User: The surface this nanobody covers belongs to a DUF4325 domain-containing protein from the Terrabacteria group. It combines helices with nearby loops, and mixes acidic, basic and greasy side chains. Here are the two starting sequences, each numbered sequentially along its chain.
Target: MSNNEIKINIYNEVGGSAAVSDTDGQKVFEKINKALKAGNSVLLDFVNIDMVISAFLNTAVGQLYKENYSVEFLRSNVKTTNMKKDDWDILATVLKRAKEYYQNPEYREKLDEALKEELDNG
Starting nanobody: QVQLQESGGGLVQPGGSLRLSCAASGRIFSIIESSWFRQAPGKEREFVATARWRRKKTFYADSVQGRFTVSRDNAKNTVYLQMNSLKPEDTAVYYCAIDTDDSVSPDYDYWGQGTQVTVSS
Which parts touch, and how are the substitutions judged?

Model: On the target, loop residues M51, V52 and I53 lead into a helix starting near S54 and A55. Beside them lies an acidic stretch, D86 and D87, with K84 and K85 close by. A helical face carries I90, T93, R97, A98, Y101 and Y102, and L115 and E118 lie at the edge. The binder's CDR2 covers the acidic stretch and M51, its CDR3 meets the helical face, and E33 in CDR1 reaches S54. None of this is measured: the structures are modelled, and each verdict on binding is computed from how a structure prediction model rated the interface. The starting design is the first incumbent.

User: Take the double mutant E33S + V104L. Serine replaces a charged CDR1 residue, and leucine slightly enlarges a CDR3 one. What happens?

Model: Predicted binding is reduced, and the incumbent stays. In it, the binder's E33 packs against the target's I53 and hydrogen-bonds to both the side chain and the backbone of S54, while V104 rests on L111. The mutant's pose is too uncertain to read either new contact. Serine is shorter and uncharged, so losing the S54 bonds may contribute, but the pair can't be separated.

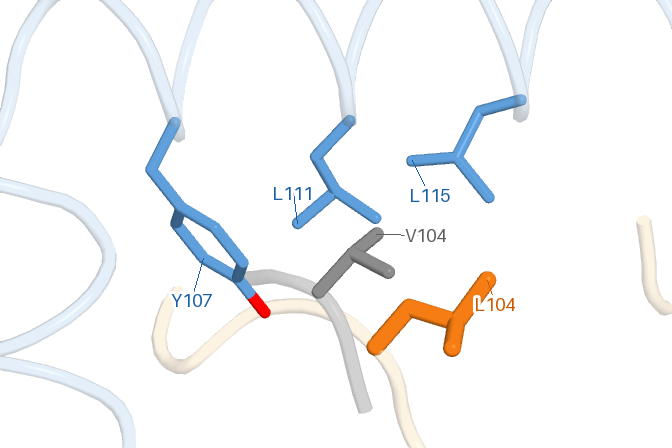
V104L in close-up, with the old side chain in gray, the new one in orange and the target's Y107, L111 and L115 in blue. Only one of the repeated predictions is pictured each time, with dashes for its possible hydrogen bonds; the text counts only contacts that most of the models share.

User: Next is D101L, which puts a greasy side chain in place of an acidic one in CDR3.

Model: Predicted binding is unchanged, so the substitution isn't carried forward. The binder's D101 has no lasting contact with the target, and L101 only grazes T93 and R97. With so little contact before or after, a small effect is plausible.

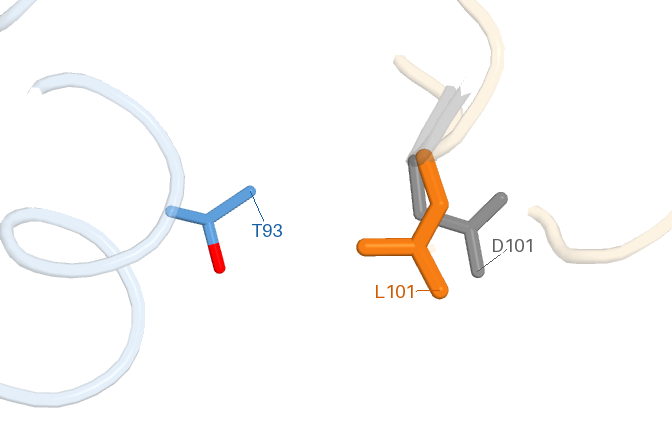
D101L in close-up, with the target's T93.

User: And I32V, in CDR1? That only trims the side chain by one carbon.

Model: This mutant is a poorer predicted binder, and I32 stays. Isoleucine packs against the target's T93, whereas V32 holds no steady contact, probably because it is smaller. Elsewhere, the binder's R52 stops packing on D87, and R55 is no longer close to K85.

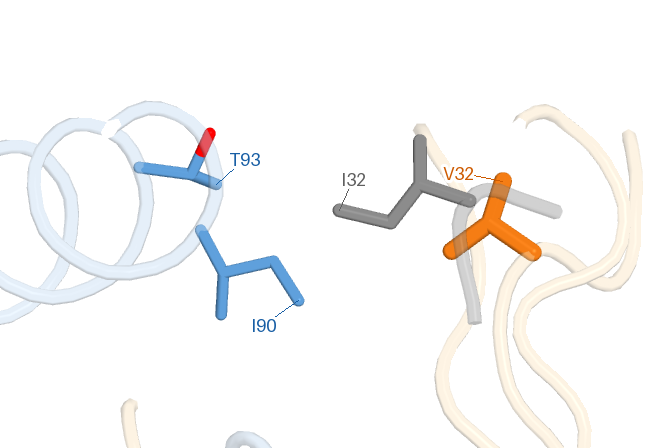
I32V in close-up, with the target's I90 and T93.

User: Now R52N + D107E. The first removes a positive charge from CDR2; the second lengthens an acidic CDR3 side chain.

Model: The prediction doesn't move, and the incumbent is kept. That is surprising, since the binder's R52 forms salt bridges with D86 and D87, bonds to the backbone of V52 and D86, and packs on M51 and I90, while N52 merely brushes I90. E107 also loses a faint touch on N58. In exchange, K57 bonds to the backbone of D50 and packs on M51, and R27 packs on E118. Those gains may offset the lost charge pairing, but the contacts can't prove it.

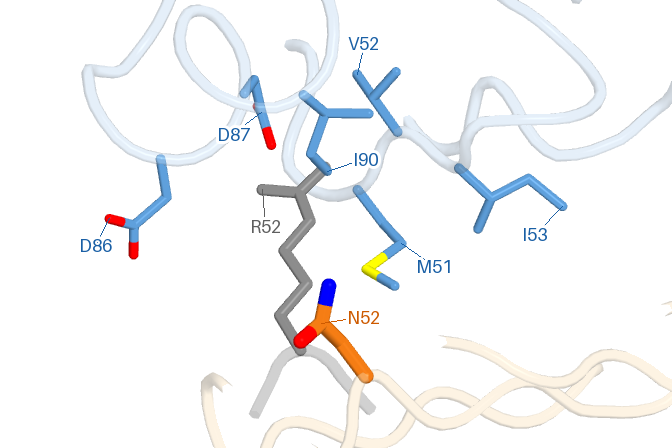
R52N in close-up, with the target's M51, V52, I53, D86, D87 and I90.

User: What about R55V + K57R? CDR2 gives up one arginine and gains another two positions along.

Model: Predicted binding is improved, so both substitutions enter the incumbent. The binder's R55 had salt bridges with D86 and D89; V55 keeps only its packing on D86. K57 had merely sat near K84, a like charge. R57 stays near K84 but also forms salt bridges with D86 and D87, packs on M51 and D86, and bonds to the backbone of D50. The new pairing of opposite charges is a likely contributor, though this mutant alone can't divide the credit.

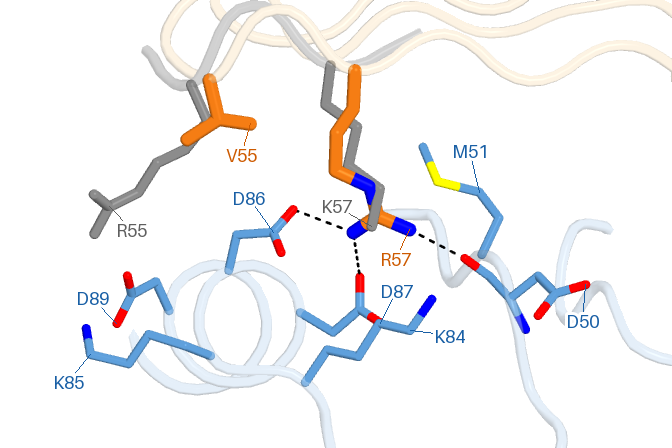
K57R and R55V in close-up, with the target's D50, M51, K84, K85, D86, D87 and D89.

User: On that new incumbent, try R57H + D102Q: histidine in CDR2, and a neutral residue for an acidic one in CDR3.

Model: The double mutant is a poorer predicted binder, so R57 and D102 remain. H57 still packs on the target's M51 and hydrogen-bonds to D86, but the salt bridges with D86 and D87 and the bond to D50's backbone are gone. Histidine is mostly uncharged at neutral pH, which may weaken its hold on an acidic patch. Position 102 has no steady contact in either version, though its share remains untested.

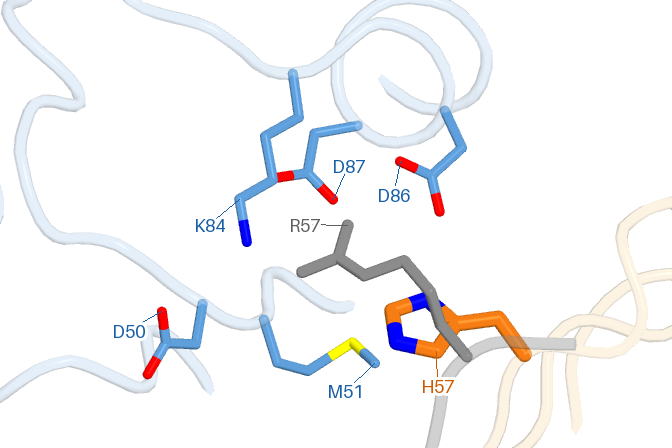
R57H in close-up, with the target's D50, M51, K84, D86 and D87.

User: Does R52N behave the same way alone, now that V55 and R57 are in place?

Model: No: predicted binding is reduced this time, and R52 stays. The arginine had salt bridges with the target's D86 and D87, a bond to V52's backbone and packing on I90; N52 only skims I90. Asparagine has no charge to offer the two aspartates. R57 also loses its bond to D50's backbone, although R27 now packs on E118 and R54 bonds to T93. In the earlier pair, position 57 could still gain contacts; here R57 already had them, which may explain the difference.

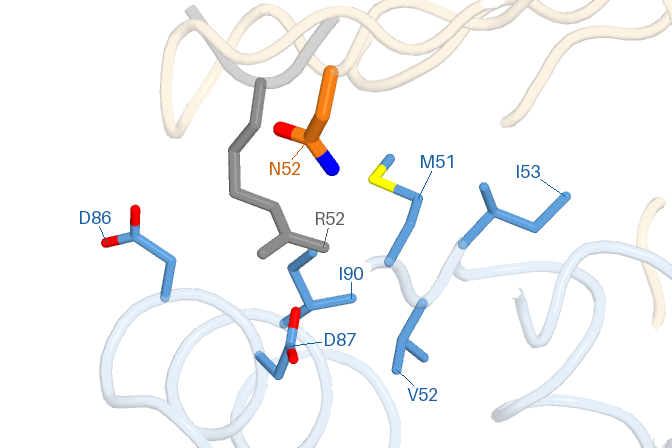
R52N on the later incumbent, with the target's M51, V52, I53, D86, D87 and I90.

User: Then R52W + V55H, placing two ring-bearing side chains in CDR2.

Model: Predicted binding falls sharply, and neither change is kept. The incumbent's R52 pairs with the target's D86 and D87, and its V55 packs on D86. The mutant is modelled too uncertainly for any replacement contact to be trusted. Tryptophan is bulky and uncharged, so it can't restore the salt bridges, but the part played by H55 is unknown.

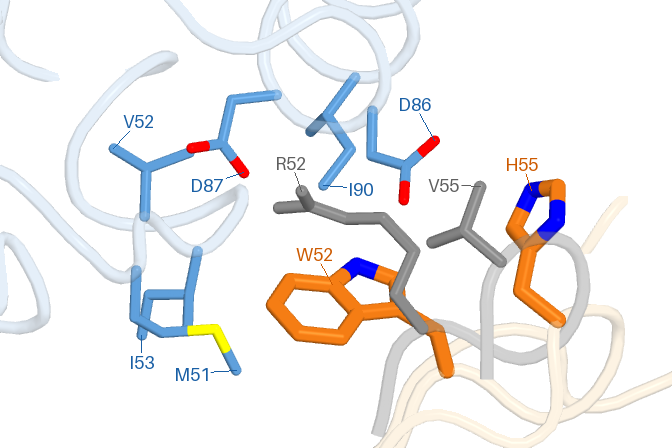
R52W and V55H in close-up, with the target's M51, V52, I53, D86, D87 and I90.

User: How about P106M in CDR3, a flexible side chain for a rigid one?

Model: It makes a poorer predicted binder, so proline stays. The contacts don't explain why: the binder's P106 packs on the target's Y101, while M106 packs on Y101, Y102, R97 and A98. The one listed loss is Q1's packing on E118, at the edge. More contact at one position evidently needn't mean a better prediction.

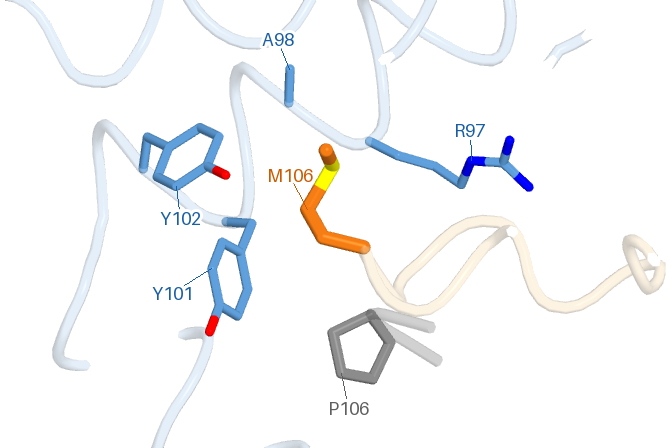
P106M, with the old binder laid onto the new pose beside the target's R97, A98, Y101 and Y102.

User: Y108M is also in CDR3, and trades an aromatic ring for a flexible chain.

Model: Predicted binding is unchanged, and Y108 is retained. The tyrosine packs on the target's R97; methionine packs on A55 instead, and Q1 lets go of E118. One packing contact replaces another, which may be why the balance holds.

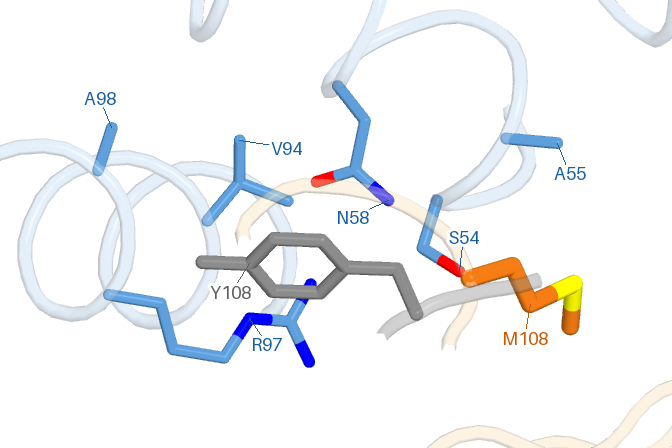
Y108M in close-up, with the target's S54, A55, N58, V94, R97 and A98.

User: Try E33S again, this time with T50W, a much larger side chain at the start of CDR2.

Model: This mutant is a far poorer predicted binder, and the incumbent stands. Its E33 bonds to the side chain and backbone of the target's S54 and packs on I53, while T50 packs on M51 and I53. No reliable placement emerges for S33 or W50. Tryptophan's size may be hard to accommodate where threonine fits, but the two effects remain tangled.

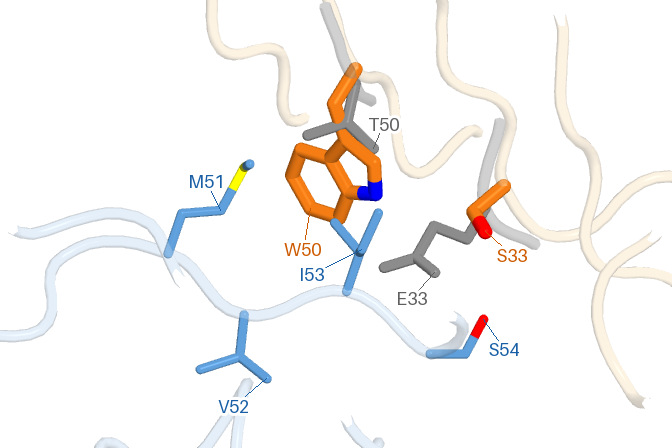
T50W and E33S in close-up, with the target's M51, V52, I53 and S54.

User: Next, S35N + Y108F. One enlarges a polar CDR1 residue; the other strips the hydroxyl from the CDR3 tyrosine.

Model: Predicted binding is improved, and both substitutions are carried forward. The binder's S35 had only grazed the target's I53, and N35 packs on it, perhaps because it is larger. F108 gives up tyrosine's packing on R97 for a slight touch on N58, and Q1 leaves E118. Position 35 shows the clearer local gain, but neither change has been isolated.

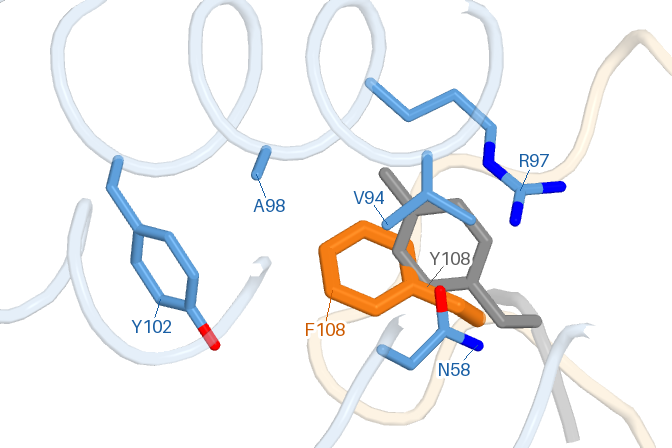
Y108F in close-up, with the target's N58, V94, R97, A98 and Y102.

User: With N35 and F108 now in the incumbent, what does I32Y do in CDR1?

Model: It lowers predicted binding, so isoleucine stays. The binder's I32 now has only a light touch on the target's I90, and Y32 has no steady contact at all. Tyrosine's greater size and added polarity may suit this spot poorly.

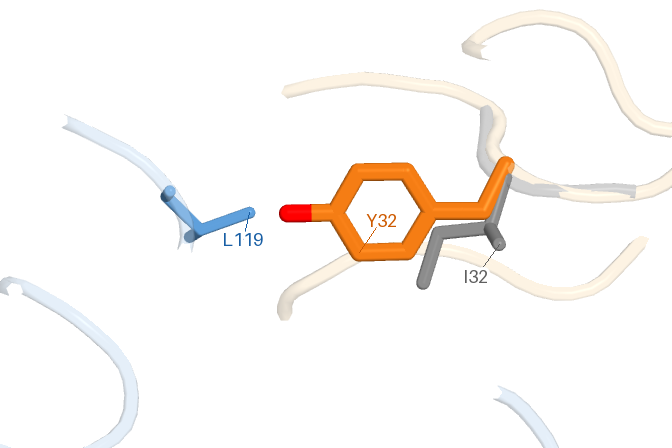
I32Y, with the old binder laid onto the new pose beside the target's L119.

User: And R52S + F108A, which shortens side chains in both CDR2 and CDR3?

Model: Predicted binding is strongly reduced, and both original residues are kept. S52 loses the salt bridges with the target's D86 and D87 and barely reaches I90; A108 loses even the slight touch on N58. R57 also drops its salt bridge with D86 and its bond to D50's backbone. New links from R27 to E118 and from D107 to Y102 don't rescue the prediction. Losing the charge at position 52 probably matters, but A108 may add to the damage.

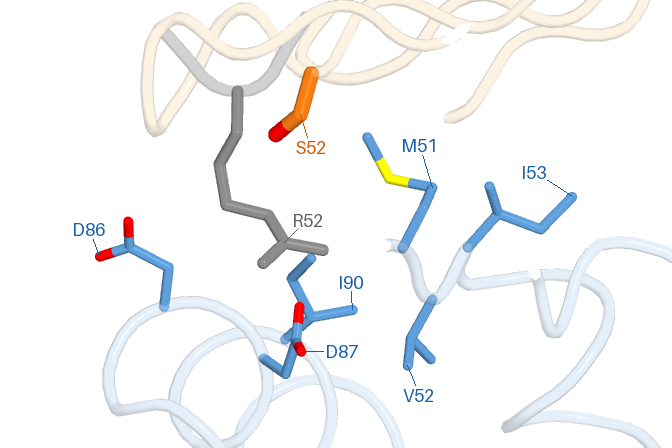
R52S in close-up, with the target's M51, V52, I53, D86, D87 and I90.

User: What if N35S, which restores the original serine, is combined with R52N?

Model: The result is a much poorer predicted binder, and N35 and R52 both stay. S35 returns to merely grazing the target's I53, and N52 loses the salt bridges with D86 and D87. R57 shifts its backbone bond from D50 to V52 and loses its own salt bridge with D86. The missing positive charge again offers a plausible reason, while the cost of S35 alone is unclear.

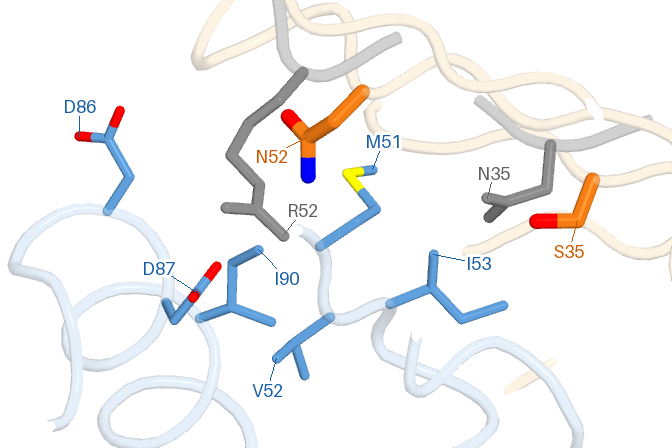
R52N and N35S in close-up, with the target's M51, V52, I53, D86, D87 and I90.

User: D109I is a single substitution near the end of CDR3, from acidic to greasy.

Model: Predicted binding is improved, and I109 joins the incumbent. The binder's D109 only brushed the target's A55 and N58, whereas I109 packs on A55. A greasy side chain likely suits that alanine better than a charged one. Nearby, D107's backbone now bonds to N58 and F108 packs on Y101, though S103 loses its packing on R97. As the only change made, D109I earns the credit.

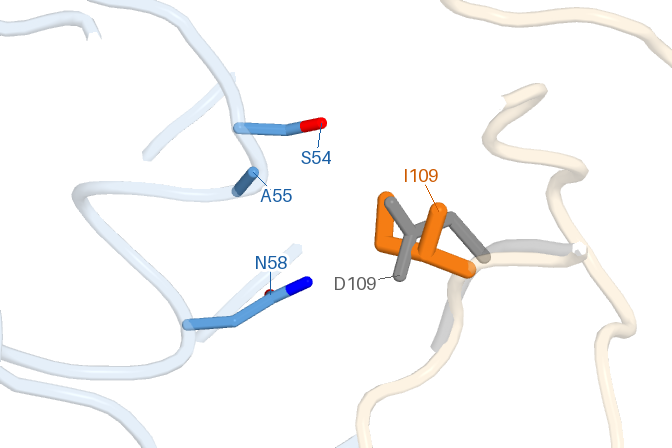
D109I, with the old binder laid onto the new pose beside the target's S54, A55 and N58.

User: On this incumbent, consider F29Y + I32Y, two tyrosines in CDR1.

Model: Predicted binding is reduced, and neither tyrosine is adopted. Position 29 has no steady contact before or after. I32 lightly touches the target's I90, T93 and R97, touches that Y32 loses, and E33 stops packing on S54. The drop matches I32Y alone in direction, so Y32 is a reasonable suspect, though Y29 isn't cleared.

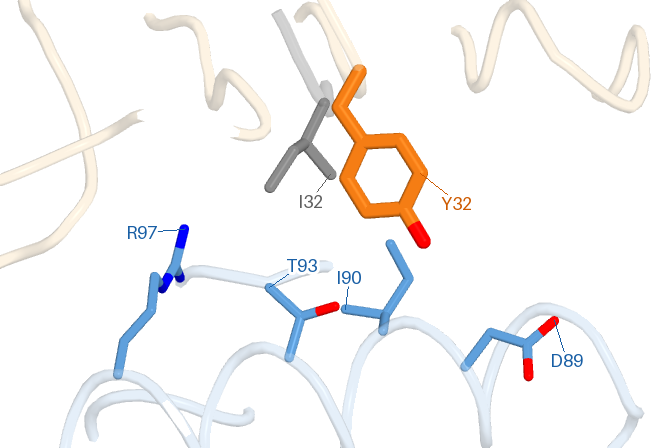
I32Y in close-up, with the target's D89, I90, T93 and R97.

User: Finally, F59L + V104E: a smaller greasy residue in CDR2 and a charged one in CDR3.

Model: This is a poorer predicted binder, and the incumbent is unchanged. The binder's F59 packs on the target's A18 and M51; L59 keeps only M51, perhaps because it is smaller. V104 lightly touches Y101 and L115, and E104 touches nothing steadily. Either change could be responsible.

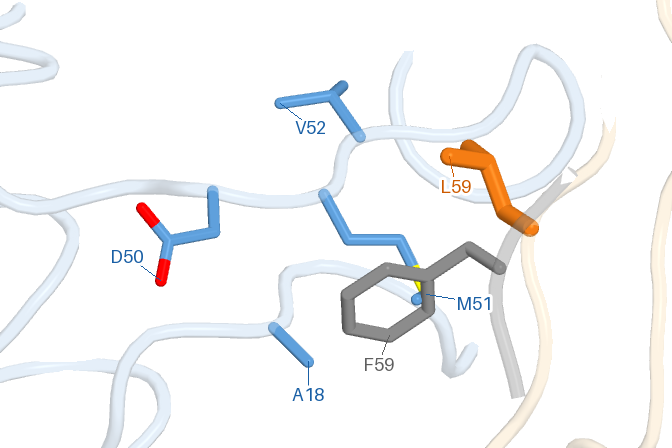
F59L in close-up, with the target's A18, D50, M51 and V52.

User: Which design stands at the end, and how does it compare with the start?

Model: The best is the incumbent that gained D109I. It carries S35N, R55V, K57R, Y108F and D109I, and is predicted to bind far better than the starting design. Its modelled interface is confident, but whether it really binds is unknown.
Final nanobody: QVQLQESGGGLVQPGGSLRLSCAASGRIFSIIESNWFRQAPGKEREFVATARWRVKRTFYADSVQGRFTVSRDNAKNTVYLQMNSLKPEDTAVYYCAIDTDDSVSPDFIYWGQGTQVTVSS

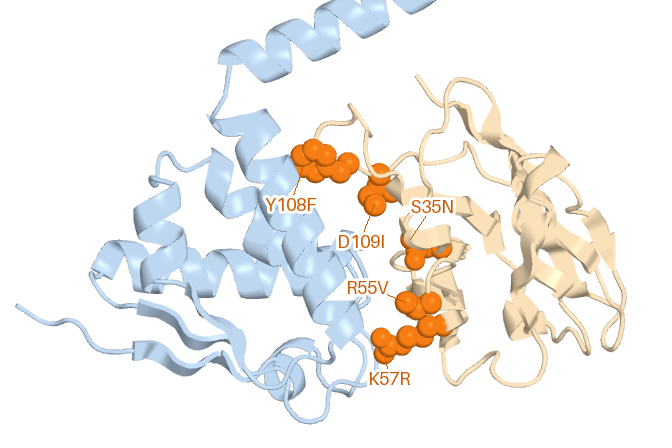
The whole final complex, with the target in pale blue, the binder in pale orange and the side chains that differ from the start as orange spheres.

User: So what does this target want from a binder?

Model: Above all, the predictions favor positive charge facing D86 and D87. At binder position 52 that means arginine: asparagine alone reduces predicted binding, and the serine and tryptophan mutants, each with a partner change, fare far worse. The one neutral result for N52 came with D107E, before R57 was present. Arginine also looks best at position 57, although its arrival and its replacement by histidine were both tested in pairs.

Next come well-sized greasy contacts. Isoleucine at 109 suits A55, the clearest single gain. Isoleucine at 32 is favored over both valine and tyrosine. Phenylalanine at 59 covers A18 and M51, but its test was shared with V104E. At 108, tyrosine and methionine are predicted to be equivalent; phenylalanine came in with N35, and in the final model it packs on R97, A98 and Y101.

Polar contacts matter around S54 and I53. Keeping E33, which bonds to S54, is the safer choice, since both mutants with S33 score worse, though never alone. N35 is promising on the same terms. P106 is worth keeping too, for reasons the contacts don't reveal.

What to avoid, then, is losing the charge at 52, and probably at 57, or forcing tryptophan into 50 or 52. Filling positions that hardly touch the target promises little: D101L changes nothing. And a longer list of contacts is no guarantee, as P106M shows.